A phenylalanine at the end of a short strand, with an arginine two residues beyond it, marks this site on a bacterial glycosyltransferase family 2 protein. The binder is a 124-residue nanobody, numbered sequentially along its chain rather than by an antibody scheme. All structures and binding outcomes here are computational estimates, and none has been measured.

Target sequence: MNSQTVSVIIPCYNAERFLAEAIESALGQSIAATEIIVVDDGSTDQTRAIVARYPQVKYIYQSRQGVSAARNYGLQVSCGEYIVFFRPR

Starting nanobody: QVQLVESGGGLVQAGGSLRLSCAASRRDDDIDIMAWFRQAPGKEREFVAKIIFVNNITTYGDSVKGRFTISRDNAEYLVYLQMDSLKPEDTAVYYCAASEVIRRGYKESEYAYWGQGTQVTVSS

Computed backbone of the complex, before any changes:
């Protein structure tokens, strides 16, 4: 993979209803080597199961600490030169 | 679109201090990084400092390291540049810049939004 890429960080908490759309949006917009990282902020719904459908997406988990902590965790593990935080509308 | 307004510039004697402020519009919380650049007459725009909002990590240009401090007020969407031990060489128009994308580099071309600038003049 090209290390000079865009990392898209998707923080989520109980996101079973929107997460597939968010992941597919990130996948559809990237032609260059793009890293997609879902940061699960302590979900108790089907969020993890939805991410499992996308083997190319990196999944990381933290206990509930809020969106800023989740974004920071995603940033810390990201490798891209450019980092984008996904925001649902 | 984000609007940026700088303030706090002025005339100061060498060795003095100034604090610049940059206010970003509160349209939303899409801005993830803000920076200060400066441009002296006849020179290229130069990186001064940046701050990443998610973790408040700061980075400084070599010529200002140890003398300038960038900080922000989370509650007000305000970014400050505290400039201490000012030198005549710090005389420039100072620009606030912002982006919705975090960049690990220092290039001005990587920032989407710019203020109009505020003049800082350091007399010897």
């Amino acid at each position: 993979m090209n290390s000079q890429t865009v990392s898209v960080i998707i923080p989520c908490y109980n996101a079973e209803r929107f997460l597939a759309e968010a992941i597919e949006s990130a996948l559809g917009q990237s032609i260059a080597a793009t890293e997609i990282i879902v940061v699960d902020d302590g979900s108790t719904d089907q969020t993890r199961a939805i991410v499992a459908r996308y083997p190319q997406v990196k999944y990381i988990y933290q206990s509930r600490q809020g969106v800023s902590a989740a974004r920071n965790y995603g940033l810390q593990v990201s490798c891209g030169e450019y980092i984008v935080f996904f925001r649902p509308r | 679109q984000v609007q940026l307004v700088e303030s706090g510039g002025g005339l100061v004697q060498a060795g003095g201090s100034l604090r610049l402020s940059c206010a970003a519009s509160r349209r939303d919380d899409d801005i993830d990084i803000m920076a200060w650049f400066r441009q002296a007459p006849g020179k290229e725009r130069e990186f001064v400092a940046k701050i990443i909002f998610v973790n408040n990590i700061t980075t400084y240009g070599d010529s200002v390291k140890g003398r300038f401090t960038i900080s922000r007020d989370n509650a007000e969407y305000l970014v400050y540049l505290q400039m201490d031990s000012l030198k005549p060489e710090d005389t420039a128009v100072y620009y606030c810049a912002a982006s919705e994308v975090i960049r690990r580099g220092y290039k001005e071309s990587e920032y989407a939004y710019w203020g109009q600038g505020t003049q800082v003049t350091v007399s010897s």

In the starting model, the binder's CDR1 meets target Phe85 and Arg87, CDR2 lies against the helix bearing Arg71 and Asn72, and CDR3 runs along the strand from Tyr82 to Phe85. Each design is compared with the parent sequence, the best one up to that point.

## Binder positions 54 and 103

The predicted effect of V54Y with R103L is strongly negative. In the parent, binder Val54 packs against target Arg71, Asn72 and Phe85, and binder Arg103 against target Tyr82. The variant has no reliable pose. Tyrosine may be too bulky for the valine's place, but the two substitutions cannot be separated.

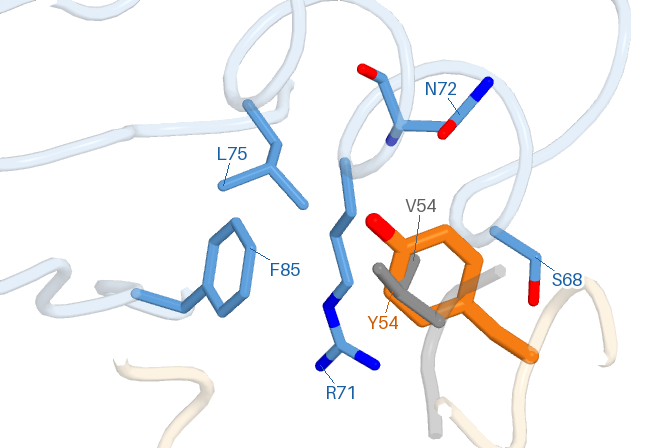
V54Y beside target Ser68, Arg71, Asn72, Leu75 and Phe85, with the old side chain gray, the new one orange and target residues blue. Throughout, dashed lines are the polar contacts of just the one model drawn; the discussion ignores those that don't recur across predictions.

## Positions 29 and 52

D29E with I52T is far inferior by the score. Binder Asp29 makes a backbone hydrogen bond with target Arg87, and binder Ile52 grazes target Leu75. One substitution lengthens an acid and the other makes a hydrophobic position polar, but no dependable placement emerges to show which matters.

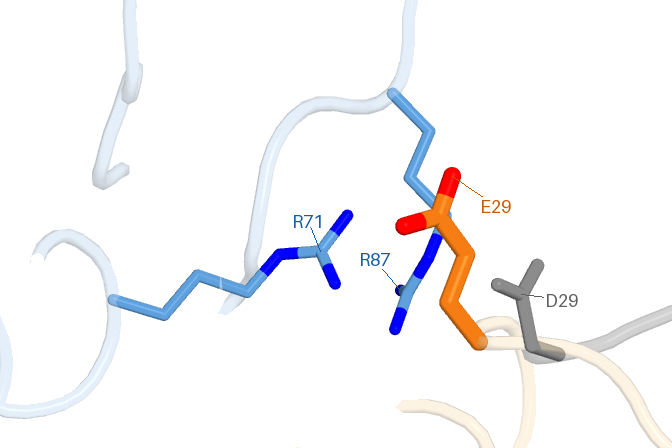
D29E near target Arg71 and Arg87, overlaid on the parent's pose.

## The CDR1 aspartates

Combining D30Y and D32F is computed to be unfavorable. Both binder aspartates form salt bridges with target Arg87, and Asp32 also rests on target Phe85. Aromatic rings cannot supply that charge pairing, which may be why the variant's position is uncertain.

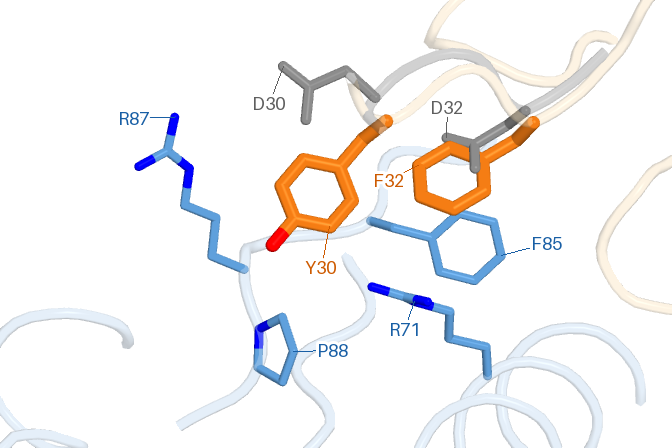
D30Y and D32F with target Arg71, Phe85, Arg87 and Pro88.

## Positions 52, 101 and 103

Together, I52V, V101I and R103N have a large negative predicted effect. Binder Val101 packs on target Tyr82 and Val84, with binder Arg103 also on Tyr82. The design shortens side chains 52 and 103 while enlarging 101, and lacks a trustworthy pose from which to apportion the loss.

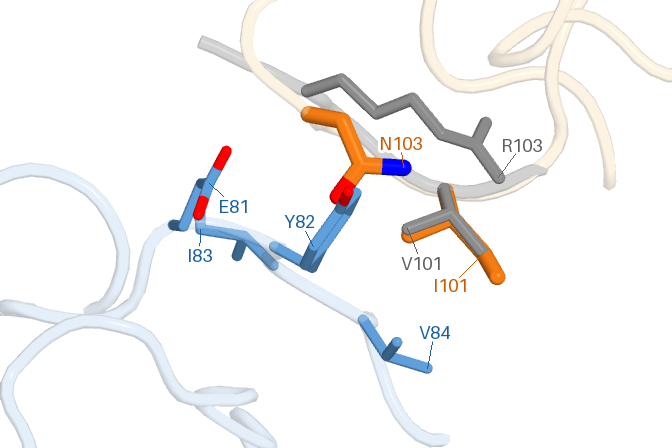
R103N and V101I, superimposed on the parent's pose beside target Glu81, Tyr82, Ile83 and Val84.

## Position 57 in CDR2

I57K is superior by the score and enters the parent sequence. Neither isoleucine nor lysine at this binder position touches the target consistently, so contacts do not explain the gain. Lysine may simply suit a solvent-facing spot better.

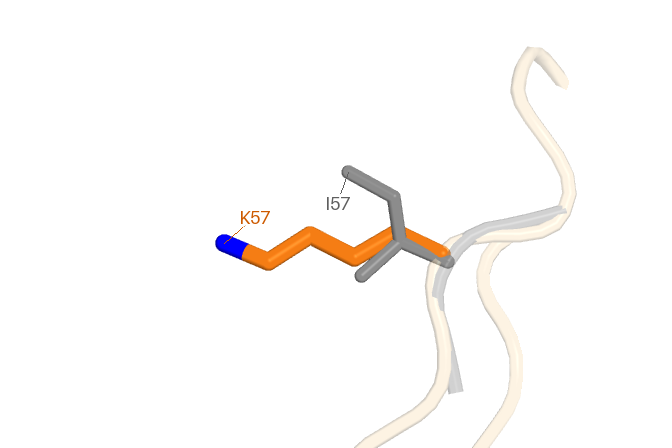
I57K, with no target residue near enough to draw.

## Positions 101, 107 and 110

The set V101I, K107S and E110V is computed to be favorable, and all three are carried forward. Binder Ile101 keeps the valine's packing on target Tyr82 and Val84. Binder Val110 gains contact with Tyr82, whereas the glutamate had no lasting partner, and position 107 stays off the interface. More hydrophobic cover for the tyrosine ring is a plausible cause, though no substitution is isolated.

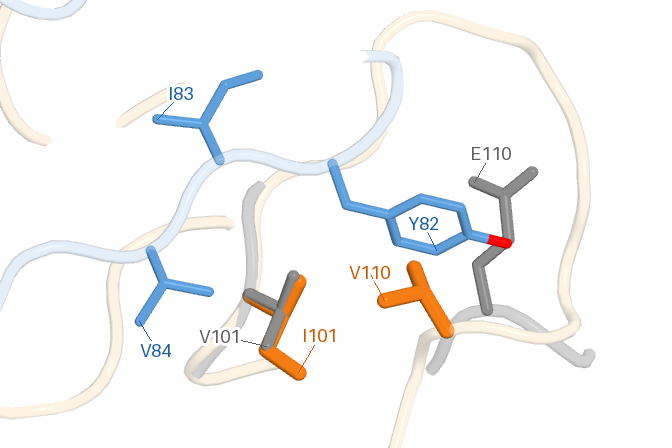
V101I and E110V against target Tyr82, Ile83 and Val84.

## Positions 30, 102 and 109

D30Q, I102P and S109T make a design that is much inferior by the score. The nanobody shifts to a different pose, and its Gln30 loses the salt bridges that Asp30 now makes with target Arg87 and Arg89. Binder Ile102 shares a backbone hydrogen bond with target Ile83 and packs on Ile83 and Phe85, whereas Pro102 sits on target Leu75. Proline has no backbone NH, so it probably disrupts this strand pairing. Binder Thr109 only brushes target Gln4, Glu81 and Tyr82.

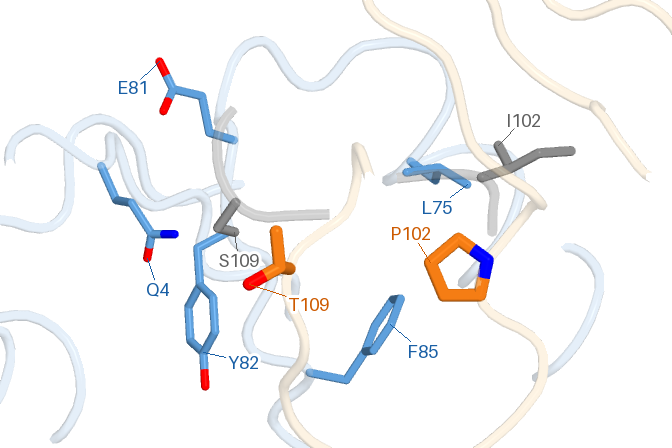
I102P and S109T with target Gln4, Leu75, Glu81, Tyr82 and Phe85, the parent binder overlaid on the new pose.

## Positions 29 and 101

For D29P with I101A, the predicted effect is negative. Binder Pro29 retains only a faint contact with target Arg87 in place of the hydrogen bond. Binder Ala101 just reaches target Ile83 and Val84, giving up the isoleucine's packing on Tyr82 and Val84. Either loss could account for the result.

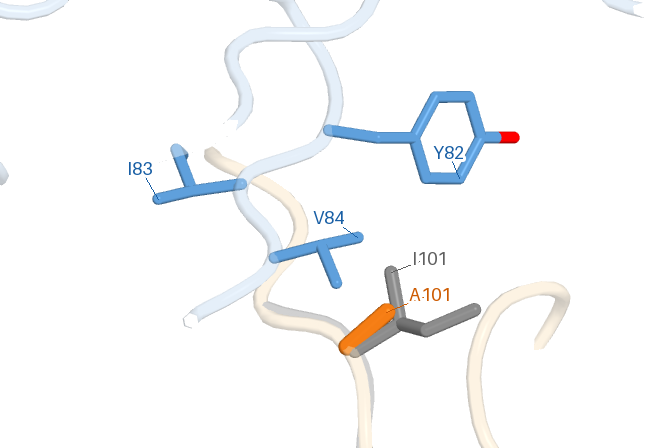
I101A beside target Tyr82, Ile83 and Val84.

## Position 52 in CDR2

I52A alone is computed to be highly unfavorable. The binder loses its light touch on target Leu75, and a new salt bridge from binder Arg103 to target Glu81 does not compensate. So small a contact hardly explains so large a drop. Ile52 may instead support the binder's own loops, which would fit the earlier designs with threonine and valine here.

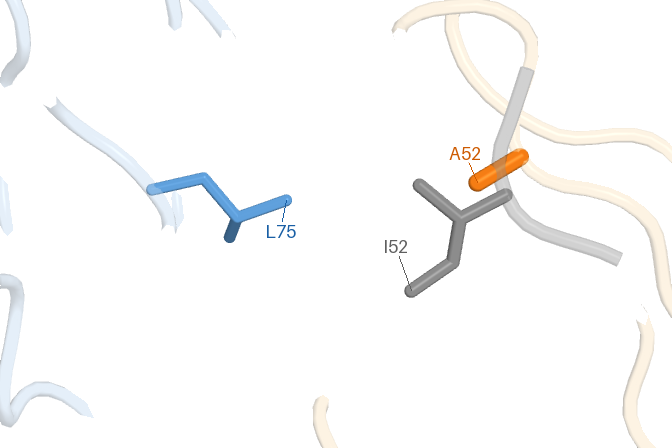
I52A near target Leu75.

## A substitution in each CDR

The predicted effect of D30Y, N55S and I102V is sharply negative. Binder Asp30 gives up its charge, while shorter side chains replace Asn55, which hydrogen-bonds to target Asn72, and Ile102, which lies on target Ile83 and Phe85. The complex cannot be modelled with confidence, perhaps because all three loops are disturbed at once.

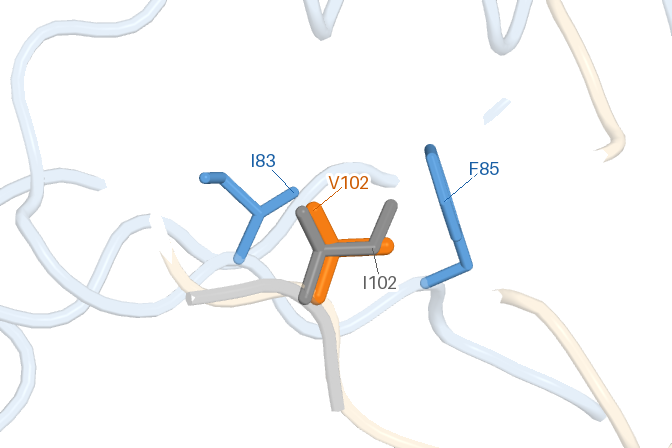
I102V next to target Ile83 and Phe85.

## Positions 30, 54 and 102

D30E, V54I and I102V together are far inferior by the score. Each adds or removes just one carbon, yet no convincing pose remains. In the parent, binder Val54 fits among target Ser68, Arg71, Asn72 and Phe85, while Asp30 and Ile102 hold the arginines and the strand. Exact size seems to matter for at least one of them.

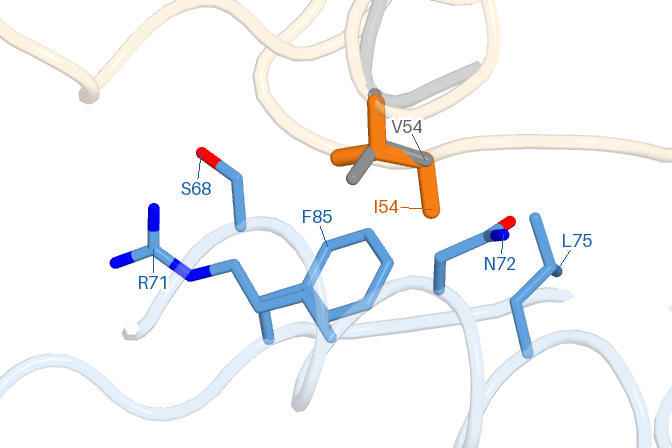
V54I among target Ser68, Arg71, Asn72, Leu75 and Phe85.

## Positions 30 and 104

Pairing D30Y with R104E is computed to be unfavorable. Binder Tyr30 packs on target Arg87, but both of the aspartate's salt bridges are gone. Binder Arg104 hydrogen-bonds to target Ser78 and the backbones of Ser78, Gly80 and Glu81, and packs on Ile83; Glu104 merely skims Glu81. A shorter, acidic side chain cannot donate the same hydrogen bonds, a likely part of the loss.

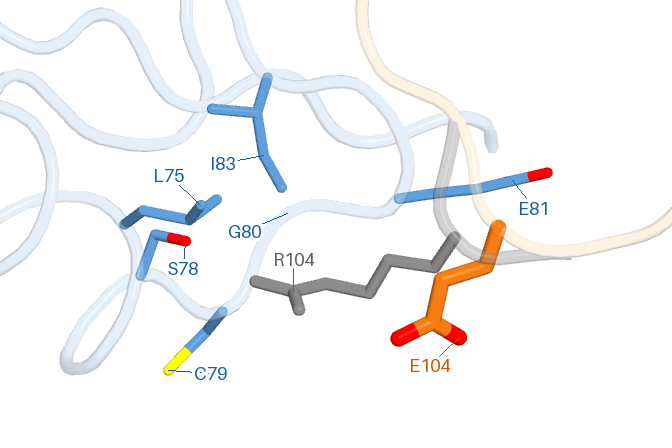
R104E with target Leu75, Ser78, Cys79, Gly80, Glu81 and Ile83.

## Positions 104 and 109

R104M with S109L has a strongly negative predicted effect, and its binding mode is unresolved. Methionine keeps much of the binder arginine's length but lacks the polar tip suited to the target loop at Ser78 and Gly80. Binder Ser109 has only a marginal contact with target Tyr82, though leucine there may also contribute to the loss.

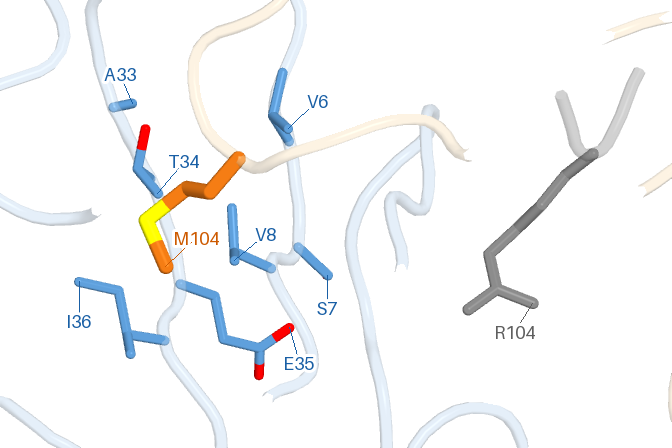
R104M laid onto the parent's pose, with target Val6 to Val8 and Ala33 to Ile36 drawn.

## Positions 58 and 110

By the score, T58A with V110P is greatly inferior. Binder Thr58 has no stable target contact, while binder Val110 packs on target Tyr82. Proline could distort CDR3 and disturb that packing, but the pose is too uncertain to tell.

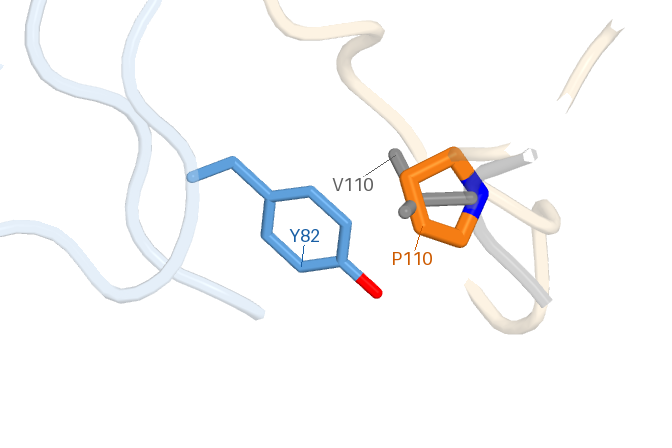
V110P near target Tyr82, placed on the parent's pose.

## Asparagine at three positions

D29N, V54N and S109N are jointly computed to be very unfavorable. Binder residues 29 and 109 lose touch with target Arg87 and Tyr82, respectively. Binder Asn54 gains a hydrogen bond to the target's Ser68 backbone and still packs on Arg71 and Phe85, but no longer on Asn72. The new bond may not repay the cost of burying a polar amide.

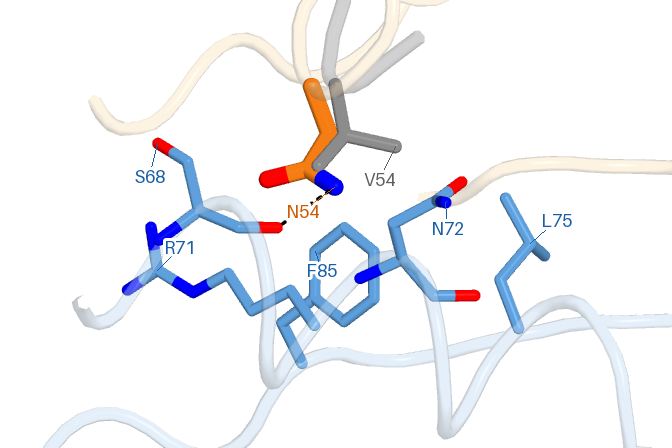
V54N surrounded by target Ser68, Arg71, Asn72, Leu75 and Phe85.

## Leucine at two positions

The design with V54L and I101L is far inferior by the score and has no well-defined pose. Binder Val54, against the target helix, and Ile101, on target Tyr82 and Val84, both branch next to the backbone. Leucine branches farther out, so the problem at one or both positions may be shape.

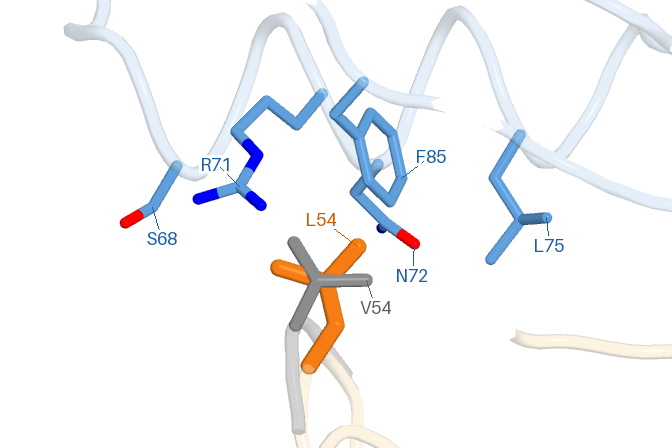
V54L beside target Ser68, Arg71, Asn72, Leu75 and Phe85.

## Positions 33 and 58

The predicted effect of I33V with T58A is strongly positive, and both join the parent sequence. Neither binder position contacts the target steadily, before or after. Elsewhere, binder Arg103 gains a salt bridge with target Glu81, and both Arg103 and Arg104 now pack on that residue. The smaller side chains may let the loops settle differently, although the same bridge appears with I52A and so cannot be the whole explanation.

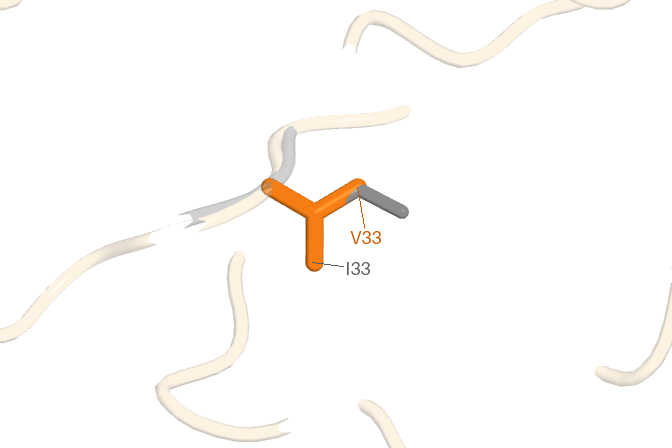
I33V, with no target residue close enough to show.

## Positions 101, 102 and 104

I101D, I102Y and R104W are computed to be highly unfavorable in combination, leaving no credible pose. The design puts a charge where binder Ile101 meets target Tyr82 and Val84. Bulky rings replace binder Ile102, on the target strand, and Arg104, at the adjoining loop. Any of these could spoil the fit.

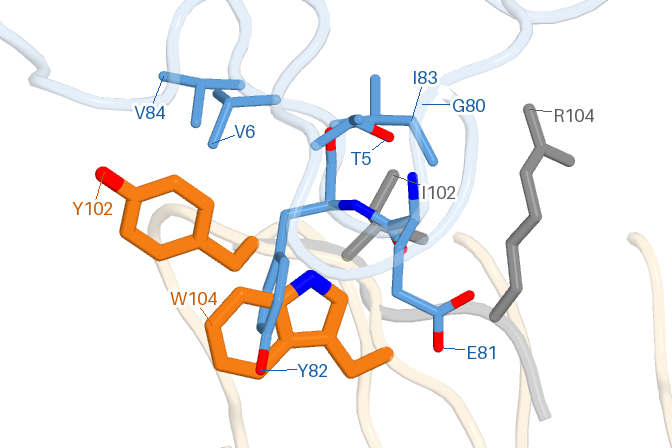
R104W and I102Y overlaid on the parent's pose, with target Thr5, Val6 and Gly80 to Val84.

## What the predictions favor

The best design carries I33V, I57K, T58A, V101I, K107S and E110V. It is far superior to the start by the score, and its interface is modelled with confidence.

Final nanobody: QVQLVESGGGLVQAGGSLRLSCAASRRDDDIDVMAWFRQAPGKEREFVAKIIFVNNKATYGDSVKGRFTISRDNAEYLVYLQMDSLKPEDTAVYYCAASEIIRRGYSESVYAYWGQGTQVTVSS

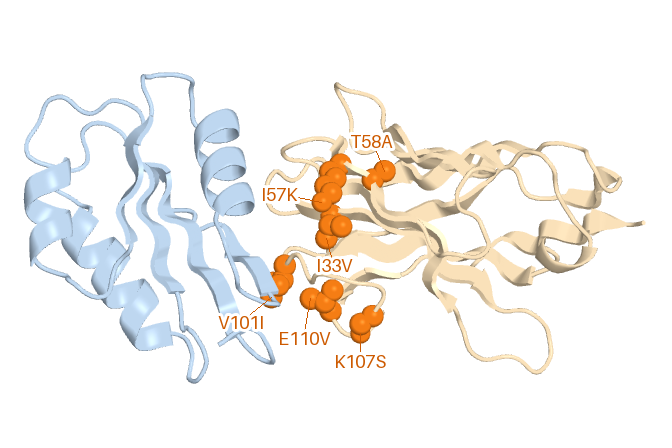
The final complex, with the target pale blue, the binder pale orange and side chains that differ from the start as orange spheres.

The predictions favor a CDR3 that follows the target strand. Binder Ile102 pairs its backbone with target Ile83 and covers Phe85, while branched hydrophobic residues at 101 and 110 pack on target Tyr82. Binder Arg103 pairs with target Glu81, and Arg104 donates hydrogen bonds to the loop at Ser78 and Gly80.

In the binder's CDR1, they favor aspartates at 30 and 32, both facing target Arg87, with Asp30 also reaching Arg89. In CDR2, they favor a compact Val54 against the target helix, Asn55 bonded to target Asn72, and a full-sized Ile52. Positions off the interface, such as 33, 57 and 58, offer room for predicted gains.

The changes to avoid are shrinking Ile52, removing the CDR1 acids or the CDR3 arginines, placing proline at 102 or 110, and making position 54 larger or polar. Only the first rests on an isolated substitution; the rest are inferred from combinations.